# A minibinder against a plant glycosyltransferase

One phenylalanine stood out at this site: it sat on a target helix where a strand, a helix and loops of the binder all converged. The target was a Core-2/I-branching beta-1,6-N-acetylglucosaminyltransferase family protein from Pentapetalae, possibly a single domain of it, and the binder was a 67-residue minibinder. All the structures and binding effects we will discuss were predicted by computer, and none was measured.

The target sequence: MIEAERRLLANALMDFSNQRFVLLSEACIPLFNFSTIYAYLMNSTQSYIEAYDKDSPVGRGRYNEKMSPHITIDQWRKGSQWFEMDRELALEVVSDQFYFPLFQSYCANACYSDEHYLPTFVTMKFTPKNSNRTLTWVDWSRPGIHPVTYLRPLVTVEFLKALRHGSQCEYNGQSSNICYLFARKFSTDSLIRLLTFAPKVMYFNK

The starting binder: MKKESFLSLLILKEPKNSDKKPVISKILVADLSKPNFKFTDYKKSKNPKVKKSKEFFKELLSDAKES

A model of the two together, with the target as the first chain:
């Protein structure tokens, strides 16, 4: 998966006017109209890569000691695979010929390098310009390696309002209640329900 | 193993002039079912799951200019 992400970025970077890059899946929805998302990202002073140090089997327990000394366990990070980044960071990611091969060699298969490469790389190389949060809300309230998939009955106006304004974060050095621009994971039938009321709730035609 | 059948990269670019309307460069789609992660423009994709996503994204993108 991380190889597909790097190749997507490499293809996107060939046009010099491209500035912001958001990774999405078929199960993602936007939480705001496009003009709001555009202004949020184009005015942002940072990239949005979540990175944390978690002492658990899926955090530190995925670290392979063969990465030492180039990547130490204290540098190892976990985070959401769903990122947004500016052009500067995207260039660094696609040009990385030193750290990425270590992940190919020592974080294969059940290591989920798409949840470790960017968090680790950005924390080592780009900390001042990274927000250390994702713009994609994911429900991890259930244990395991798979997030909650929201079926049609769970997708309500109140649920969407909570995602749009229900959190606190930092945006451009200031407190904000707009912390997520996207949400994941939604079933196909929940997408159909969203088309019936999302324009009214999310102001899509503004 | 992840269950996604495709990944999308939403790509934003600066406005070309004083119009200041939002500008999408493109949405680039990687088909994860293909050996080489075939890359296509979102508008041109024939993947059935991309087609369902297009219906939703068409509503989202109705207020944006494409480049």

That phenylalanine was target F34. The binder's first strand paired with the target strand running from Q19 to L24. Its second and third strands covered target L8, while its helix lay across target P30 and F34. Each trial made one substitution in the best design so far, which we will call the incumbent.

## The binder's helix and second strand

Trial 1 made E59→D in the binder's helix, where the glutamate only grazed target L195, P199 and F204. The variant scored level with the incumbent and was set aside. The shorter aspartate brushed P199 alone, suggesting that little depended on this acid's reach.

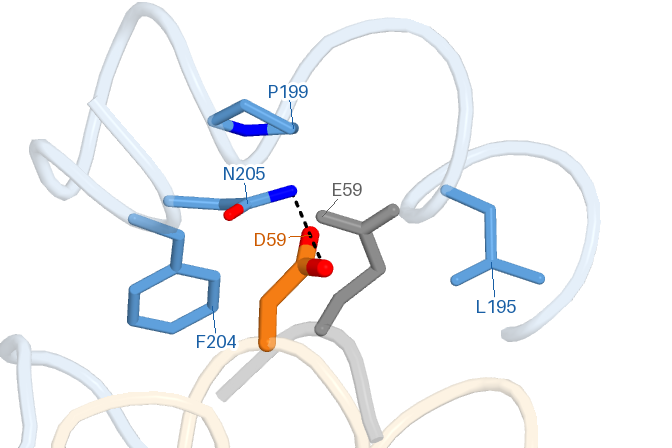
Binder E59→D near target L195, P199 and F204, with the old side chain gray, the new one orange and target residues blue. The close-ups each come from a single predicted structure, whose polar contacts are dashed; the text follows the consensus of the predictions, so the two can differ.

Trial 2 took us to the second strand with A30→F, replacing an alanine that rested on target L8. It scored about the same as the incumbent, so alanine stayed. The ring reached target A4 as well as L8. There was apparently room for it, but extra contact brought no advantage.

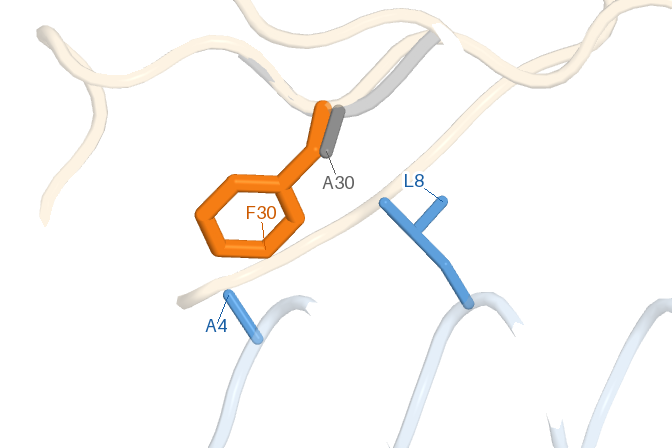
Binder A30→F beside target A4 and L8.

Back on the helix, trial 3 made L60→I, where leucine lay against target P30, N33, F34 and F204. This too scored level and was not kept. Of those partners, isoleucine retained only P30, so the contacts did not explain the tie.

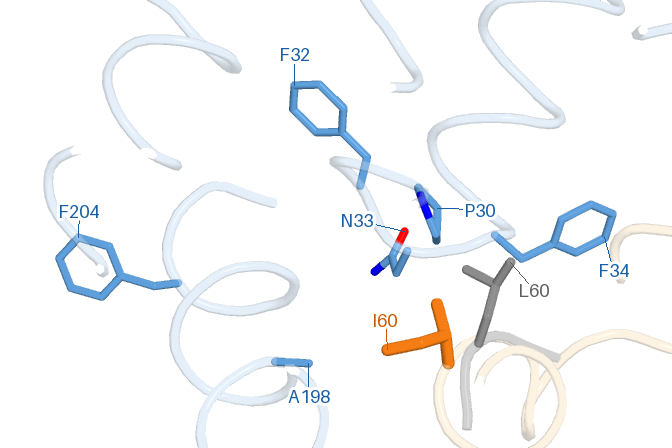
Binder L60→I among target P30, N33, F34 and F204.

Trial 4 changed the same leucine another way, L60→F. The design scored above the incumbent and replaced it. Phenylalanine kept all of leucine's partners and added target I37, so the broad ring may have fitted this largely nonpolar patch more fully.

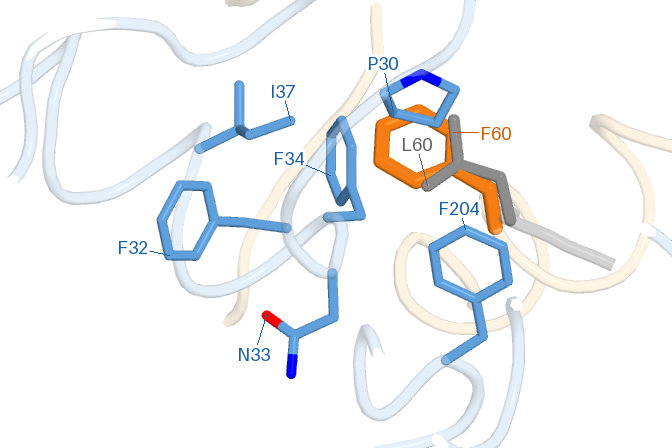
Binder L60→F among target P30, N33, F34, I37 and F204.

## The strands and their connecting loops

Trial 5 made L12→E on the first strand. The leucine's backbone hydrogen-bonded to target Q19 and R20, and its side chain nestled among target R20, F34, Y38 and L41. The variant scored far below the incumbent. No bound arrangement could be modelled reliably, leaving no new contacts to trust. A likely cause was the cost of stripping water from a charged group in mostly hydrophobic surroundings.

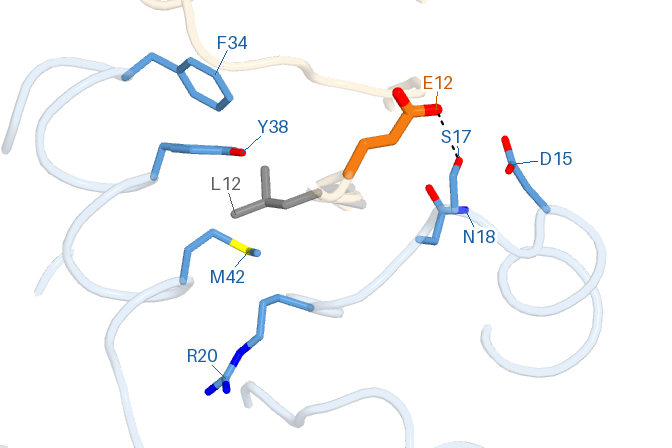
Binder L12→E with target R20, F34, Y38 and M42.

In trial 6, L32→H replaced a loop leucine that touched target M1. The result scored below the incumbent. Histidine still met M1, but a polar ring was probably a poorer partner for methionine. Binder S5 and F6 also lost contacts with target E26, so the cause may not have been purely local.

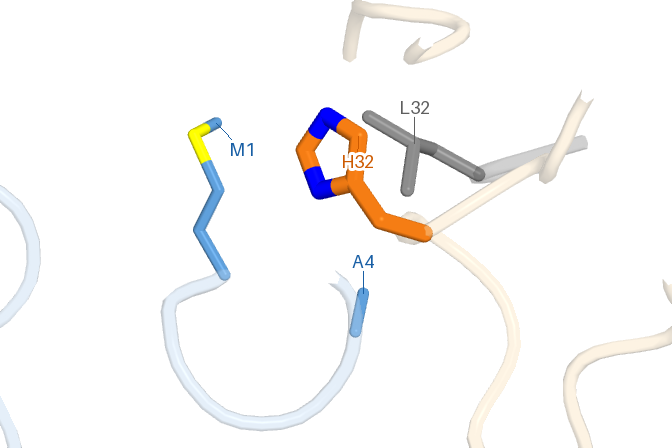
Binder L32→H beside target M1 and A4.

Trial 7 made P22→L in another loop, where proline sat against target F34, S35 and Y38. This design scored below the incumbent. Leucine found no lasting contact with the target. Proline restricts the backbone, and it plausibly held the loop against those aromatic rings in a way that hydrophobicity alone could not.

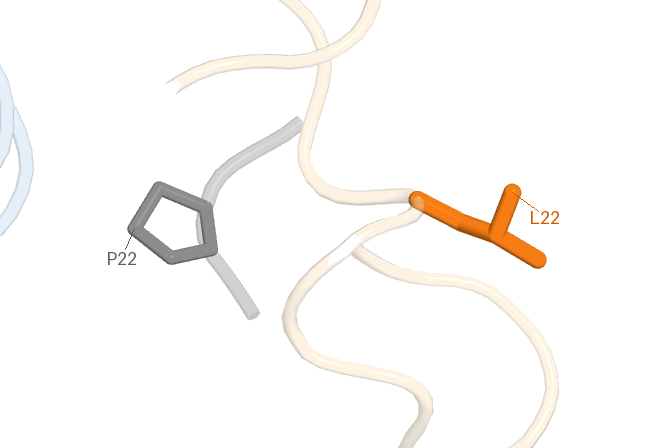
Binder P22→L, with the old binder overlaid on the new pose and no target residue near enough to draw.

Trial 8 returned to the first-strand leucine lodged among target R20, F34, Y38 and L41, this time with L12→F. It scored below the incumbent. The ring preserved the backbone pairing and added target V22 and I37, but binder L10 lost its own packing against V22. Perhaps the larger residue crowded its neighbour. Taken with the glutamate result, this suggested a pocket selective for size as well as nonpolar character.

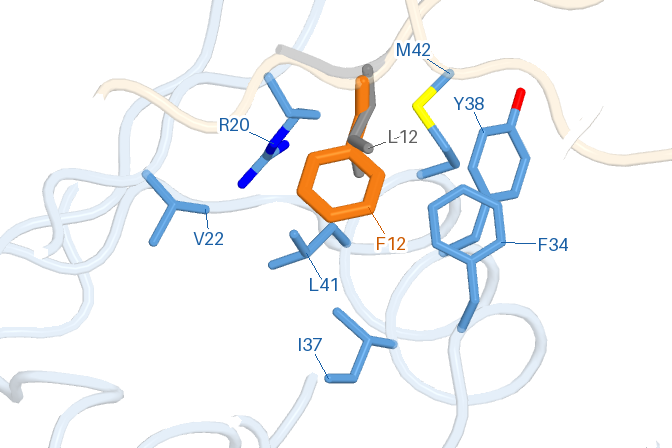
Binder L12→F among target R20, V22, F34, I37, Y38 and L41.

Trial 9 made A30→S, at the second-strand alanine resting on target L8. Serine scored below the incumbent, which therefore still carried only L60→F. The contact with L8 survived, though binder L28 lost touch with target A12. Since alanine and phenylalanine had fared alike here, the likely trouble was a hydroxyl placed against a greasy surface.

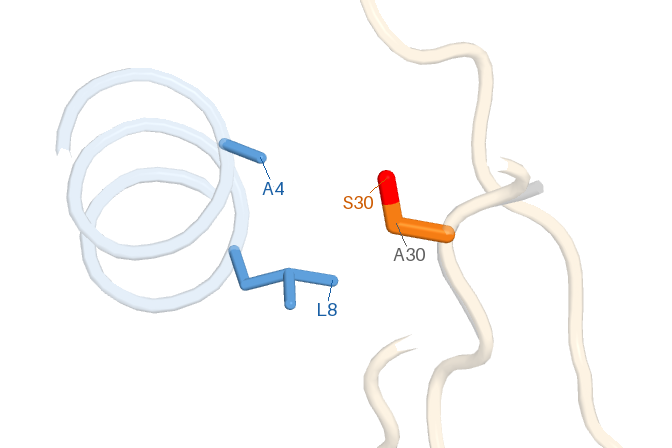
Binder A30→S beside target A4 and L8.

## Around the target's strand and first helix

Trial 10 made S53→F in the binder's helix, where serine had no consistent partner on the target. It scored above the incumbent and was carried forward. The ring lay against target S25 and E26, just past the paired strand. Binder L7, S8 and L10 gained contacts, while binder S5 and F6 lost hydrogen bonds to target E26. The benefit may have come from covering more surface or from resettling the strand, as the ring's own contacts did not hold steady in later models.

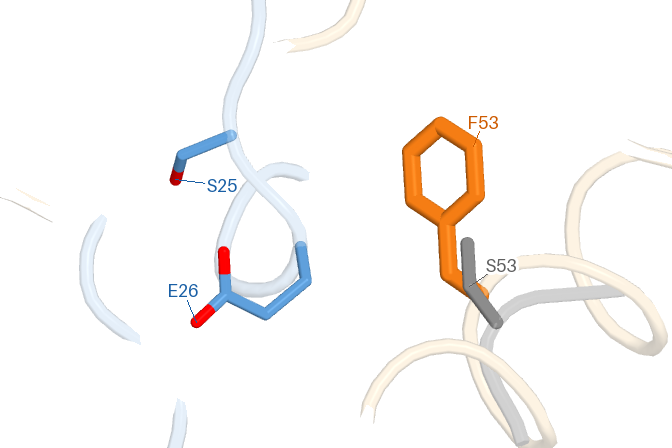
Binder S53→F beside target S25 and E26.

In trial 11, L7→Q altered a first-strand leucine surrounded by target M1, L8, L23 and W82. The variant scored below the incumbent and was dropped. Glutamine kept M1 and L23 but lost L8 and W82. Its amide was presumably ill suited to such a hydrophobic cluster.

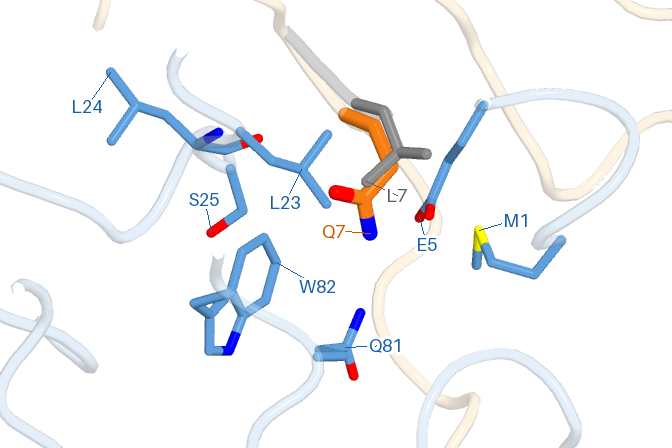
Binder L7→Q with target M1, L23 and W82.

Trial 12 made F39→V on the third strand, where the ring leaned on target R7, L8 and N11. Valine scored above the incumbent, and this design took over. The smaller residue touched the same partners, and elsewhere binder S5 regained its hydrogen bonds to target E26. Valine favors strand geometry and may have let the sheet sit more comfortably, though the local contacts did not reveal a cause.

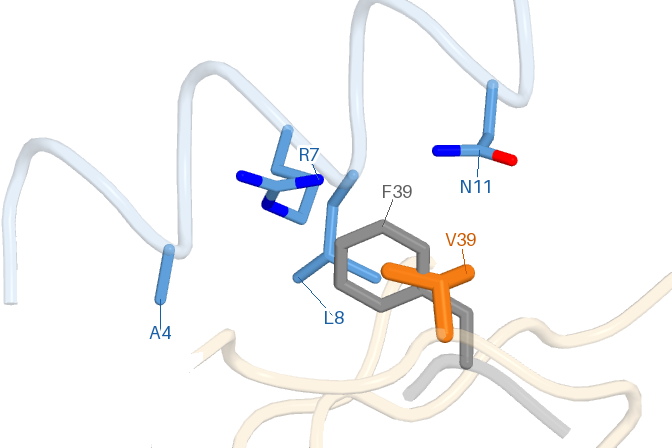
Binder F39→V against target R7, L8 and N11.

## The surface around target P30 and F34

Trial 13 made F60→I in the binder's helix, removing the ring that met target P30, N33, F34, I37 and F204. It scored about even with the incumbent, and phenylalanine stayed. Isoleucine touched target P30 and M202. Notice that it had now tied with both leucine and phenylalanine, in different backgrounds. A simple rule that more filling was better could not account for position 60.

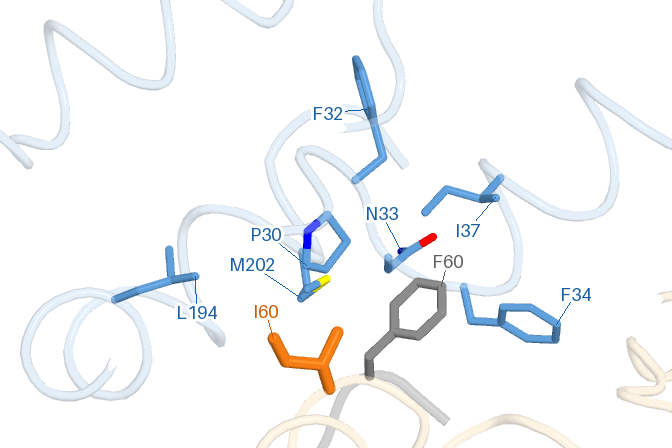
Binder F60→I with target P30, F34, I37 and M202.

One helical turn away, trial 14 made F56→I, where the ring contacted target I29, P30, L194 and L195. The variant scored level and was not adopted. Isoleucine exchanged those partners for target L191, suggesting that this broad nonpolar surface allowed more than one way to pack.

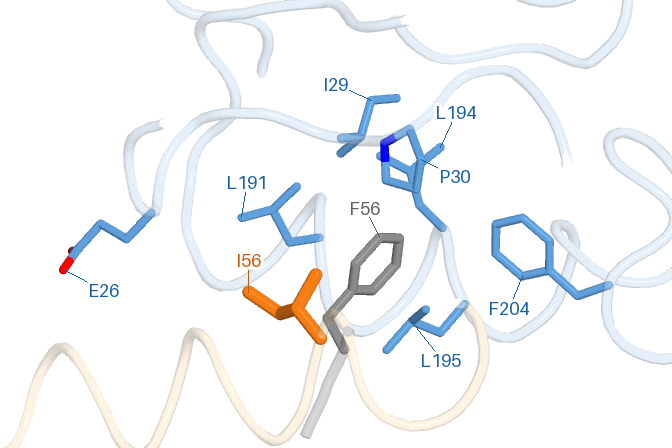
Binder F56→I with target I29, P30, L191, L194 and L195.

Trial 15 made I24→L at a loop residue touching target F34. The design scored above the incumbent and succeeded it. Leucine touched the same ring, and binder F56 additionally reached target L191. Moving the side-chain branch away from the backbone may have eased the fit, but the unchanged partner left the reason uncertain.

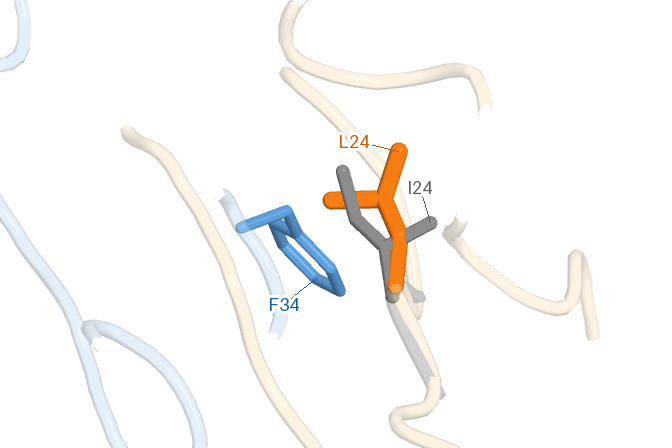
Binder I24→L beside target F34.

Trial 16 made D63→E in the loop after the helix, where aspartate hydrogen-bonded to target S35. It scored on a par with the incumbent, so aspartate remained. Glutamate kept that bond, added one to the backbone of S35 and touched target F34. The cost of ordering a longer side chain may have cancelled those gains.

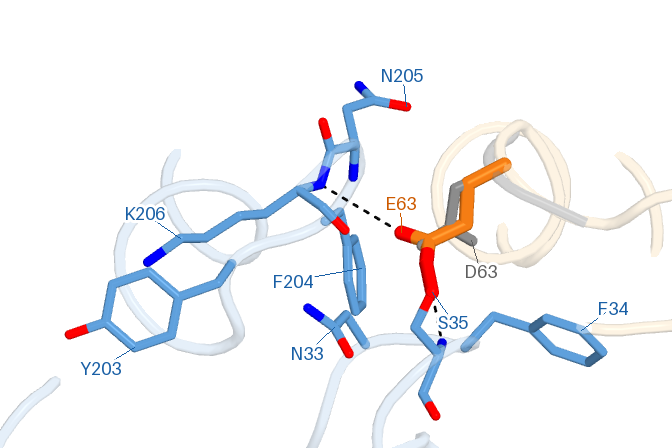
Binder D63→E near target N33, F34 and S35.

## The whole interface

The best design overall came from trial 15 and carried L60→F, S53→F, F39→V and I24→L. It scored far above the starting binder, and its interface was predicted with confidence.

Its sequence: MKKESFLSLLILKEPKNSDKKPVLSKILVADLSKPNFKVTDYKKSKNPKVKKFKEFFKEFLSDAKES

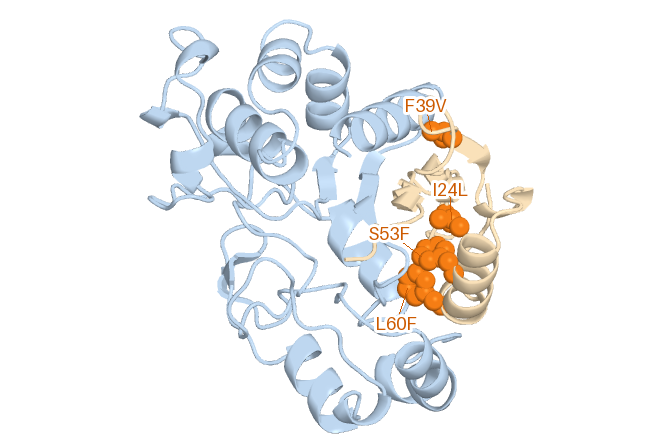
The final complex, with the target pale blue, the binder pale orange and side chains that differ from the start as orange spheres.

So what did this target want from a binder? The predictions favored a first strand paired to the target through the backbones of binder S8, L10 and L12, with leucine at position 7 facing target W82 and leucine at position 12 facing target F34 and Y38. Along the target's first helix, they favored a nonpolar residue, small or large, at binder position 30, leucine at 32, and valine over phenylalanine at 39.

Around target F34, the preferred loop residues were proline at binder position 22 and leucine at 24. On the binder's helix, the predictions favored phenylalanine at 53 and 60, although isoleucine could stand in for the ring at either 56 or 60. Swapping one acid for the other at 59 or 63 made little difference.

The substitutions to avoid, by these predictions, were polar residues at binder positions 7, 30 and 32, leucine in place of the loop proline, an aromatic ring at 12 and, above all, a negative charge at that same position.